The target is a bacterial Rap1a immunity protein domain-containing protein.

Target sequence: MKRILAAVVIIMACASNSGAEETFKTVSLSSYLESRDNGGASFELIKSFVNGVADGYSWANIDTEGTWGKQFFCPPEHLAVSRDDYLDILDEYIKRNKGWLADDTPIQPIMIKSLIDEFPCKR

Starting nanobody (both chains numbered sequentially): QVQLVESGGGLVQAGGTLKLSCAASGSISNLNALAWYRQAPGKQRELVASIISGGLKTYADSVKGRFTISKDNAENTLYLRMNSLKPEDTAVYYCKAGQDIGGESYDYWGQGTQVTVSS

This is the structural model for those sequences.
Amino acid sequence: MKRILAAVVIIMACASNSGAEETFKTVSLSSYLESRDNGGASFELIKSFVNGVADGYSWANIDTEGTWGKQFFCPPEHLAVSRDDYLDILDEYIKRNKGWLADDTPIQPIMIKSLIDEFPCKR
Amino acid sequence: QVQLVESGGGLVQAGGTLKLSCAASGSISNLNALAWYRQAPGKQRELVASIISGGLKTYADSVKGRFTISKDNAENTLYLRMNSLKPEDTAVYYCKAGQDIGGESYDYWGQGTQVTVSS
Repeated sequence: MKRILAAVVIIMACASNSGAEETFKTVSLSSYLESRDNGGASFELIKSFVNGVADGYSWANIDTEGTWGKQFFCPPEHLAVSRDDYLDILDEYIKRNKGWLADDTPIQPIMIKSLIDEFPCKR
Repeated sequence: QVQLVESGGGLVQAGGTLKLSCAASGSISNLNALAWYRQAPGKQRELVASIISGGLKTYADSVKGRFTISKDNAENTLYLRMNSLKPEDTAVYYCKAGQDIGGESYDYWGQGTQVTVSS
């Protein structure tokens, strides 16, 4: 009973730290751009996140192609896309769409659109 | 060369709904981007929502979950459906379109429509 009460208190204490509204937090367009301009350790963390997002989309693209014969984007068969290549693709898409992207847009939908735009599937 | 005309603004009570329309003089299917901007008294014009070529939709944090941008290519019309309106949504709302021709980017603006949300 005492250990159960301690666990409940810990849970309630964690819940009380949430503030007025707890929104799902991710890297926004503005956070990405600010970290890129500032550089340093914060940008290294953001680069790792962005590359993880791109890697996830790339593996999902492989799985859907193998399972259903469908791809979201169609890179050339022999192209090895590096971590820096993903960032260049993202940055060029953002540059082309300057003034049309809301600052608090999550980076994930921007990344998948940038990959689709860079590697369009025929049709 | 593209003319944009907004309509659907007006006075509405807080919590209400409005649907703004932006009629274009030409095909919107060939435009690179479409957006709604707004300007409240004493404030700078801000992006509210956009549709970029390829279908990416973006929303300002202040309107996310309440406003929906859409388009109808057959009617050459851009829409903004505004739900759960608040007094701070009071502004002139502008339609914007972007077009790339021969490597040049052209922006077109409408004249604006007033939205007033009473408390």

All structures here are predictions, and each edit's effect comes from comparing computed interfaces, not from measurement.

## Candidate 1: S50G

The starting design is the first template, the running best that each candidate is built on and compared with. Its Ser50, in CDR2, hydrogen-bonds to the backbone of target Trp100. With glycine there, the modelled interaction gets weaker and no reliable pose emerges. Losing the hydroxyl probably removes an anchor.

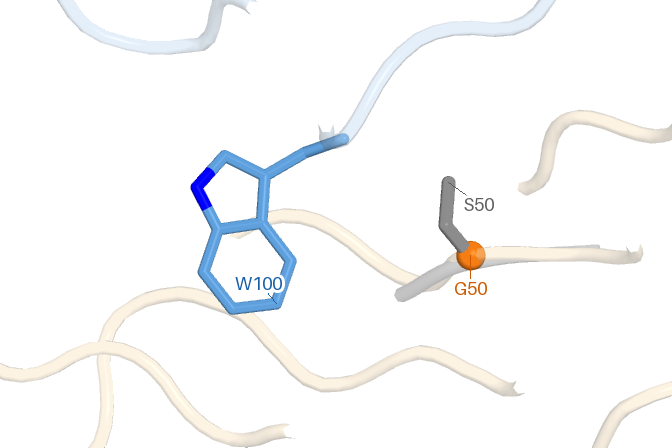
S50G beside target Trp100, with the old side chain gray, the new one orange and target residues blue. Here and below, any dashes link polar atoms that lie close in one sampled model; a bond that most other predictions lack is treated as absent in the text.

## Candidate 2: T58E + Y59V

In CDR2, Thr58 touches target Leu101, Ala102 and Thr105 and hydrogen-bonds to the Ala102 backbone, while Tyr59 grazes Ala102 and Asp104. The pair weakens the modelled interaction, leaving the pose uncertain. Glutamate may sit poorly near the acidic Asp104, but either edit could be responsible.

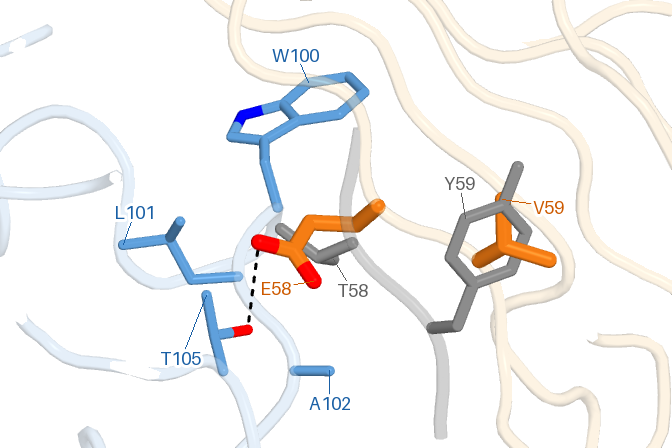
T58E + Y59V with target Trp100, Leu101, Ala102 and Thr105.

## Candidate 3: G54S

Gly54, also in CDR2, hydrogen-bonds through its backbone to target Lys113. Serine gives a weaker modelled interaction, with no dependable placement. It might disturb the loop while adding little contact surface.

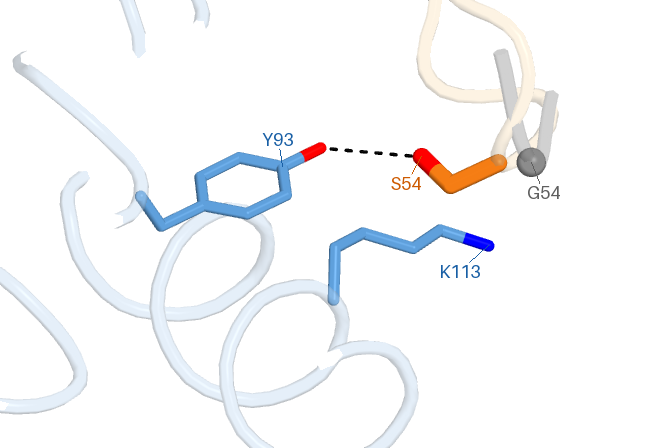
G54S near target Tyr93 and Lys113.

## Candidate 4: A33W + A97L

The binder's Ala33 (CDR1) rests against target Trp100, which its Ala97 (CDR3) only brushes. The modelled interaction weakens, and the pose is unresolved. Two larger side chains may crowd the tryptophan, though their effects cannot be separated.

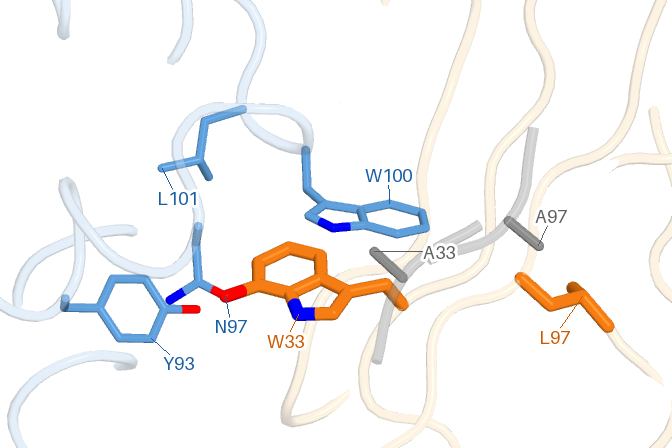
A33W + A97L among target Tyr93, Asn97, Trp100 and Leu101.

## Candidate 5: I52L + G54Y

Ile52, in CDR2, lies against target Asn97, Trp100 and Leu101, and Gly54 has its backbone bond to Lys113. The modelled interaction gets stronger, and this becomes the template.

Leu52 keeps only the Trp100 contact, while Tyr54 leans on Lys113 in place of the bond. Binder Tyr59 gains backbone bonds to target Asp103 and Asp104, and Thr58 loses its bond to Ala102. An aromatic ring plausibly suits lysine's long hydrocarbon stem, but neither edit is tested alone.

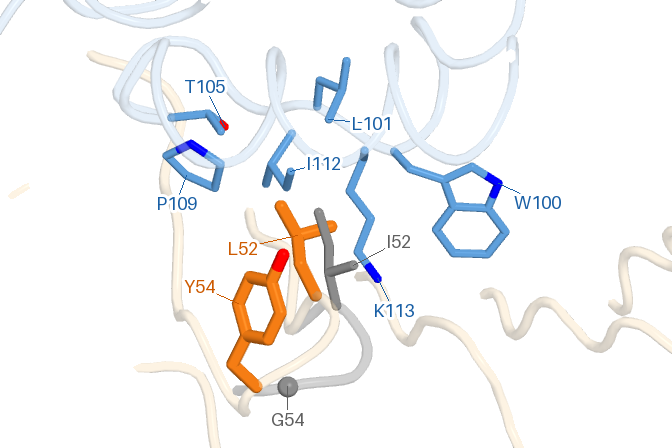
I52L + G54Y, with the old binder overlaid on the new pose, near target Trp100, Leu101, Thr105, Pro109 and Lys113.

## Candidate 6: S50D + L52I

Both template residues meet target Trp100, Ser50 by its hydrogen bond and Leu52 by nonpolar contact. The modelled interaction becomes much weaker, without a trustworthy pose. Isoleucine was tolerated in the starting design, so suspicion falls on aspartate, which is costly to bury and ordinarily cannot donate a side-chain hydrogen bond.

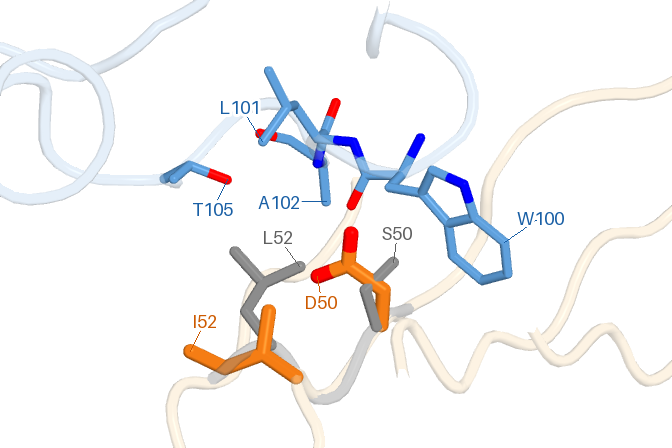
S50D + L52I overlaid on the template's pose, with target Trp100, Leu101, Ala102 and Thr105.

## Candidate 7: Y54V

The binder's Tyr54 lies along target Lys113. Valine makes the modelled interaction far weaker, and no convincing pose is found. Short and branched near the backbone, it may offer neither a ring's reach nor glycine's flexibility.

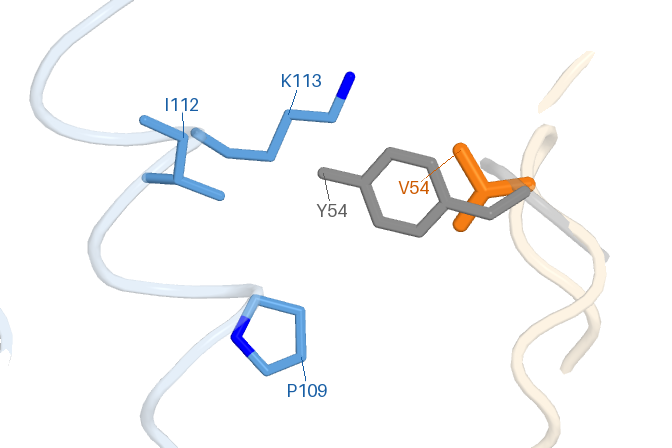
Y54V overlaid on the template's pose, with target Pro109, Ile112 and Lys113.

## Candidate 8: L52N + Y59V

Leu52 touches target Trp100, and the Tyr59 backbone bonds to target Asp103 and Asp104. The result is a much weaker modelled interaction and an unsettled pose. Asparagine may be too polar here, but Y59V, shared with candidate 2, could also be the cause.

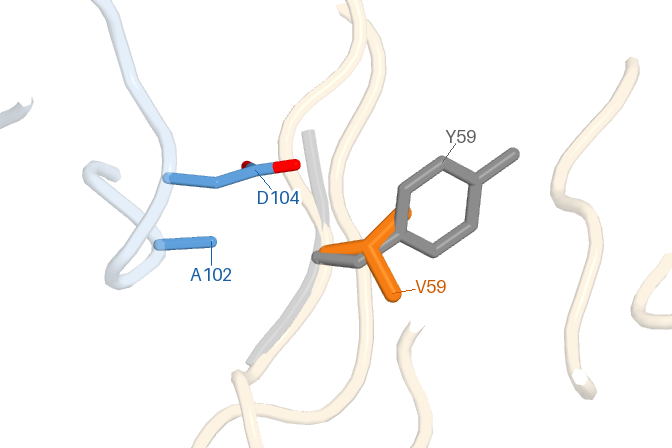
Y59V overlaid on the template's pose, with target Ala102 and Asp104.

## Candidate 9: L34M + G98K

Leu34 in CDR1 and Gly98 in CDR3 each make only glancing contact with target Trp100. The modelled interaction grows much stronger, and both edits enter the template.

Met34 remains peripheral, but Lys98 lies against Trp100 and hydrogen-bonds to the backbone of target Arg96. The pose shifts: Leu52 reaches Asn97 and Leu101, Tyr54 bonds through its backbone to Lys113, and Tyr59 loses its backbone-to-backbone bonds. Lysine is the likelier contributor, with a stem to cover the ring and an amine to reach a carbonyl, although it is not isolated.

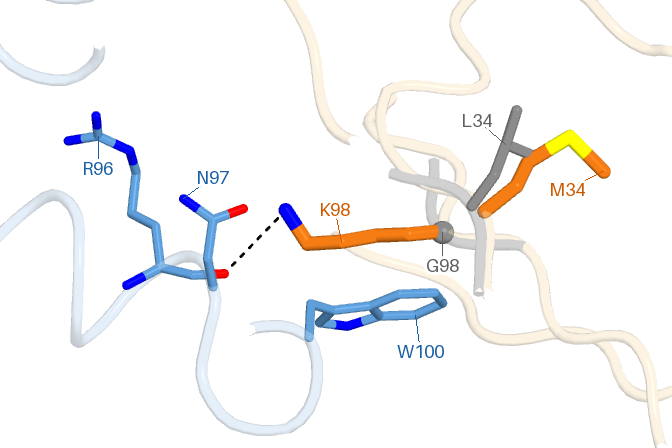
L34M + G98K, with the old binder overlaid on the new pose, beside target Arg96, Asn97 and Trp100.

## Candidate 10: A33K

The binder's Ala33 sits against target Trp100. With lysine, the modelled interaction weakens sharply. Yet Lys33 keeps that contact and adds hydrogen bonds to target Asn97 and the Arg96 backbone. Binder Lys98 already serves this spot, so the two positive side chains may compete.

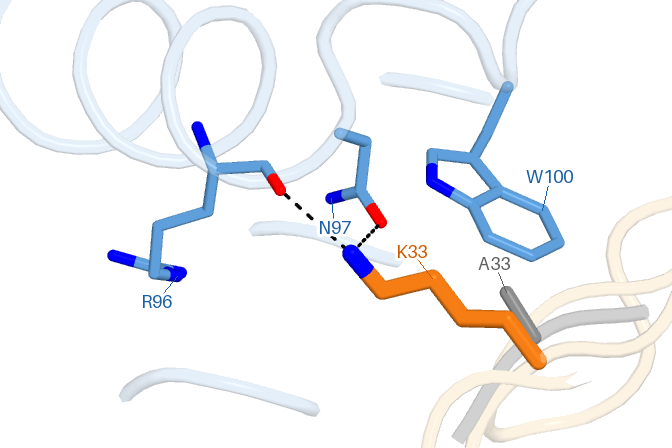
A33K with target Arg96, Asn97 and Trp100.

## Candidate 11: L56S + T58S

In CDR2, Leu56 contacts target Tyr93, Pro109 and Lys113. Thr58 touches Leu101, Ala102 and Thr105 and again bonds to the Ala102 backbone. Two serines leave the modelled interaction far weaker and the pose in doubt. A hydroxyl survives at 58, so lost nonpolar surface at either site is a reasonable explanation.

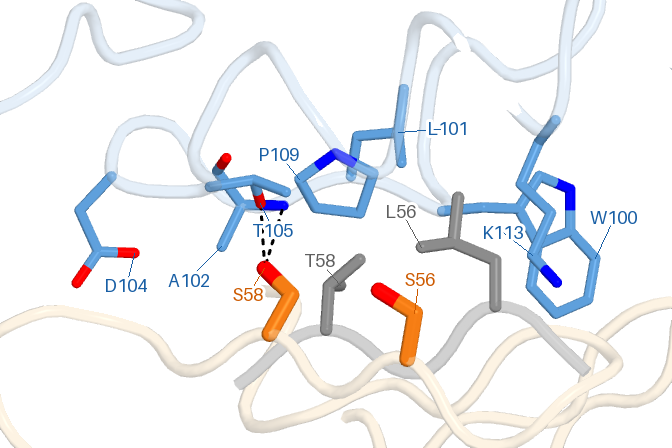
L56S + T58S with target Trp100, Leu101, Ala102, Thr105, Pro109 and Lys113.

## Candidate 12: Y54F

Tyr54 now touches target Lys113, Ile116 and Asp117, besides its backbone bond to Lys113. Removing its hydroxyl weakens the modelled interaction. Phe54 keeps all these contacts, so they do not explain the loss, though tyrosine's polar tip may better suit the charged surroundings.

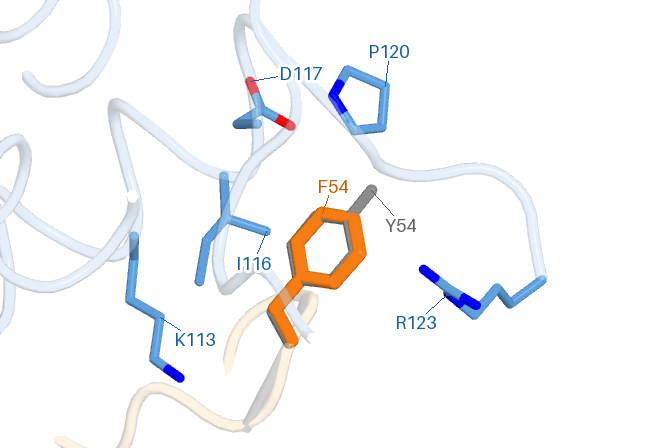
Y54F near target Lys113, Ile116, Asp117, Pro120 and Arg123.

## Candidate 13: L56F

Leu56 nestles against target Tyr93, Pro109 and Lys113. Phenylalanine strengthens the modelled interaction and joins the template. Phe56 gives up Tyr93, keeps Pro109 and Lys113, and adds Leu101 and Ile110, while binder Leu52 loses touch with Trp100. The broader ring probably fills this hydrophobic patch more completely.

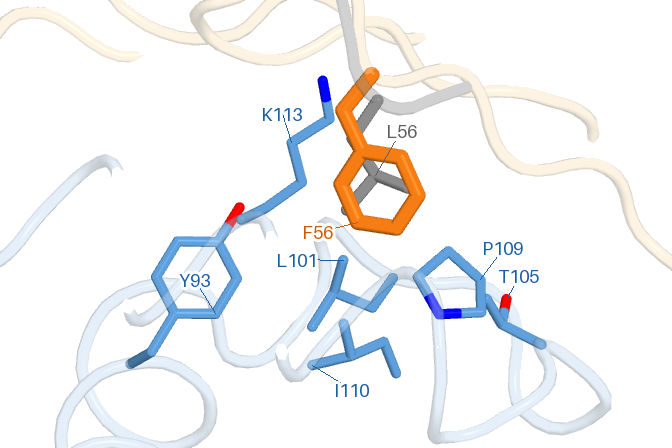
L56F among target Tyr93, Leu101, Thr105, Pro109, Ile110 and Lys113.

## Candidate 14: A33K + G55D

Ala33 still touches target Trp100, while Gly55 in CDR2 has no lasting target contact. The modelled interaction is essentially unchanged, so the template stays. Asp55 also makes no steady contact. Lys33 bonds to target Asn97 and the Arg96 backbone, and Leu52 regains Trp100, but Lys98 loses its Arg96 bond, suggesting a trade with no net gain.

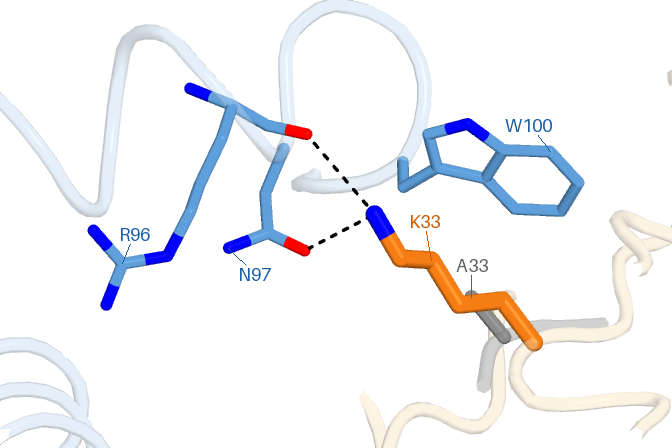
The A33K edit of this pair, with target Arg96, Asn97 and Trp100.

## Candidate 15: A33K

Ala33, against target Trp100, is now replaced alone on the Phe56 template. The modelled interaction gets weaker. Lys33 again takes the Arg96 backbone bond from Lys98, supporting the idea of competition. Asp55 apparently offset this cost in candidate 14, perhaps by balancing charge, though the contacts do not show how.

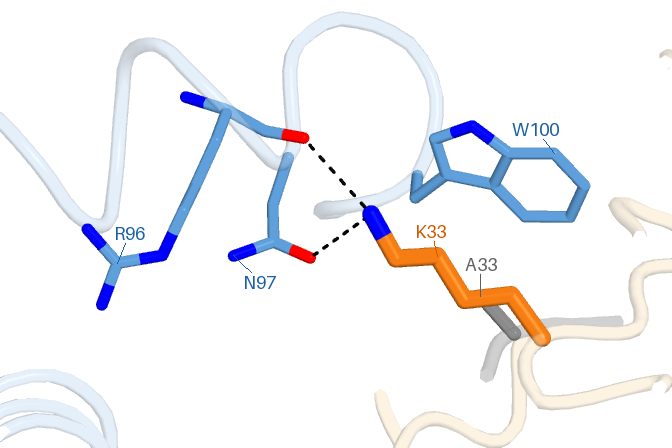
A33K alone, beside target Arg96, Asn97 and Trp100.

## The resulting design

The best design is candidate 13, carrying L34M + I52L + G54Y + L56F + G98K. Its modelled interaction is far stronger than the starting design's, and its interface is predicted with confidence.

Final sequence: QVQLVESGGGLVQAGGTLKLSCAASGSISNLNAMAWYRQAPGKQRELVASILSYGFKTYADSVKGRFTISKDNAENTLYLRMNSLKPEDTAVYYCKAKQDIGGESYDYWGQGTQVTVSS

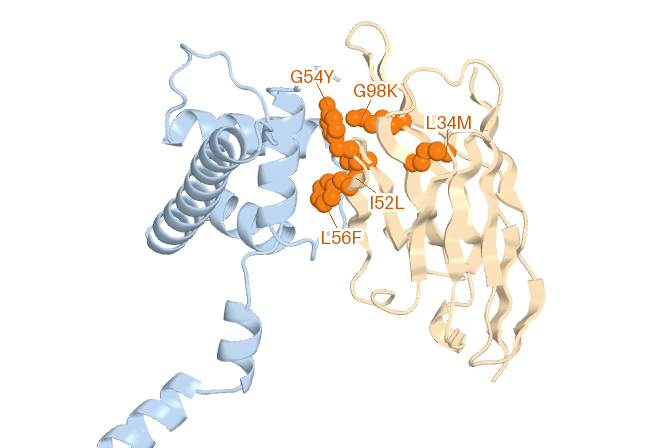
The final complex, with the target pale blue, the binder pale orange and side chains that differ from the start as orange spheres.

## What this target wants

The predictions favor enclosing the target's loop residue Trp100. Binder Ala33, Ala35, Leu47, Lys96 and Lys98 surround it, while Ser50 bonds to its backbone and Tyr37 to that of Gly99. Small residues are preferred at 33 and 50, with a hydroxyl at 50. Lysine appears to suit 98, where it also bonds to target Arg96 and Asn97.

Toward the target's helical residues, the models favor an aliphatic side chain at 52, tyrosine at 54 by Lys113, Ile116 and Asp117, and phenylalanine at 56 over Leu101, Pro109 and Ile110. Thr58 holds the target's Ala102 backbone, and framework Lys64 forms a salt bridge with target Asp104.

The predictions argue against a second lysine at 33, glycine at 50, and serine or valine at 54. Tryptophan at 33, leucine at 97, acids at 50 or 58, asparagine at 52, serines at 56 and 58, and valine at 59 are also suspect, but were tried only in pairs.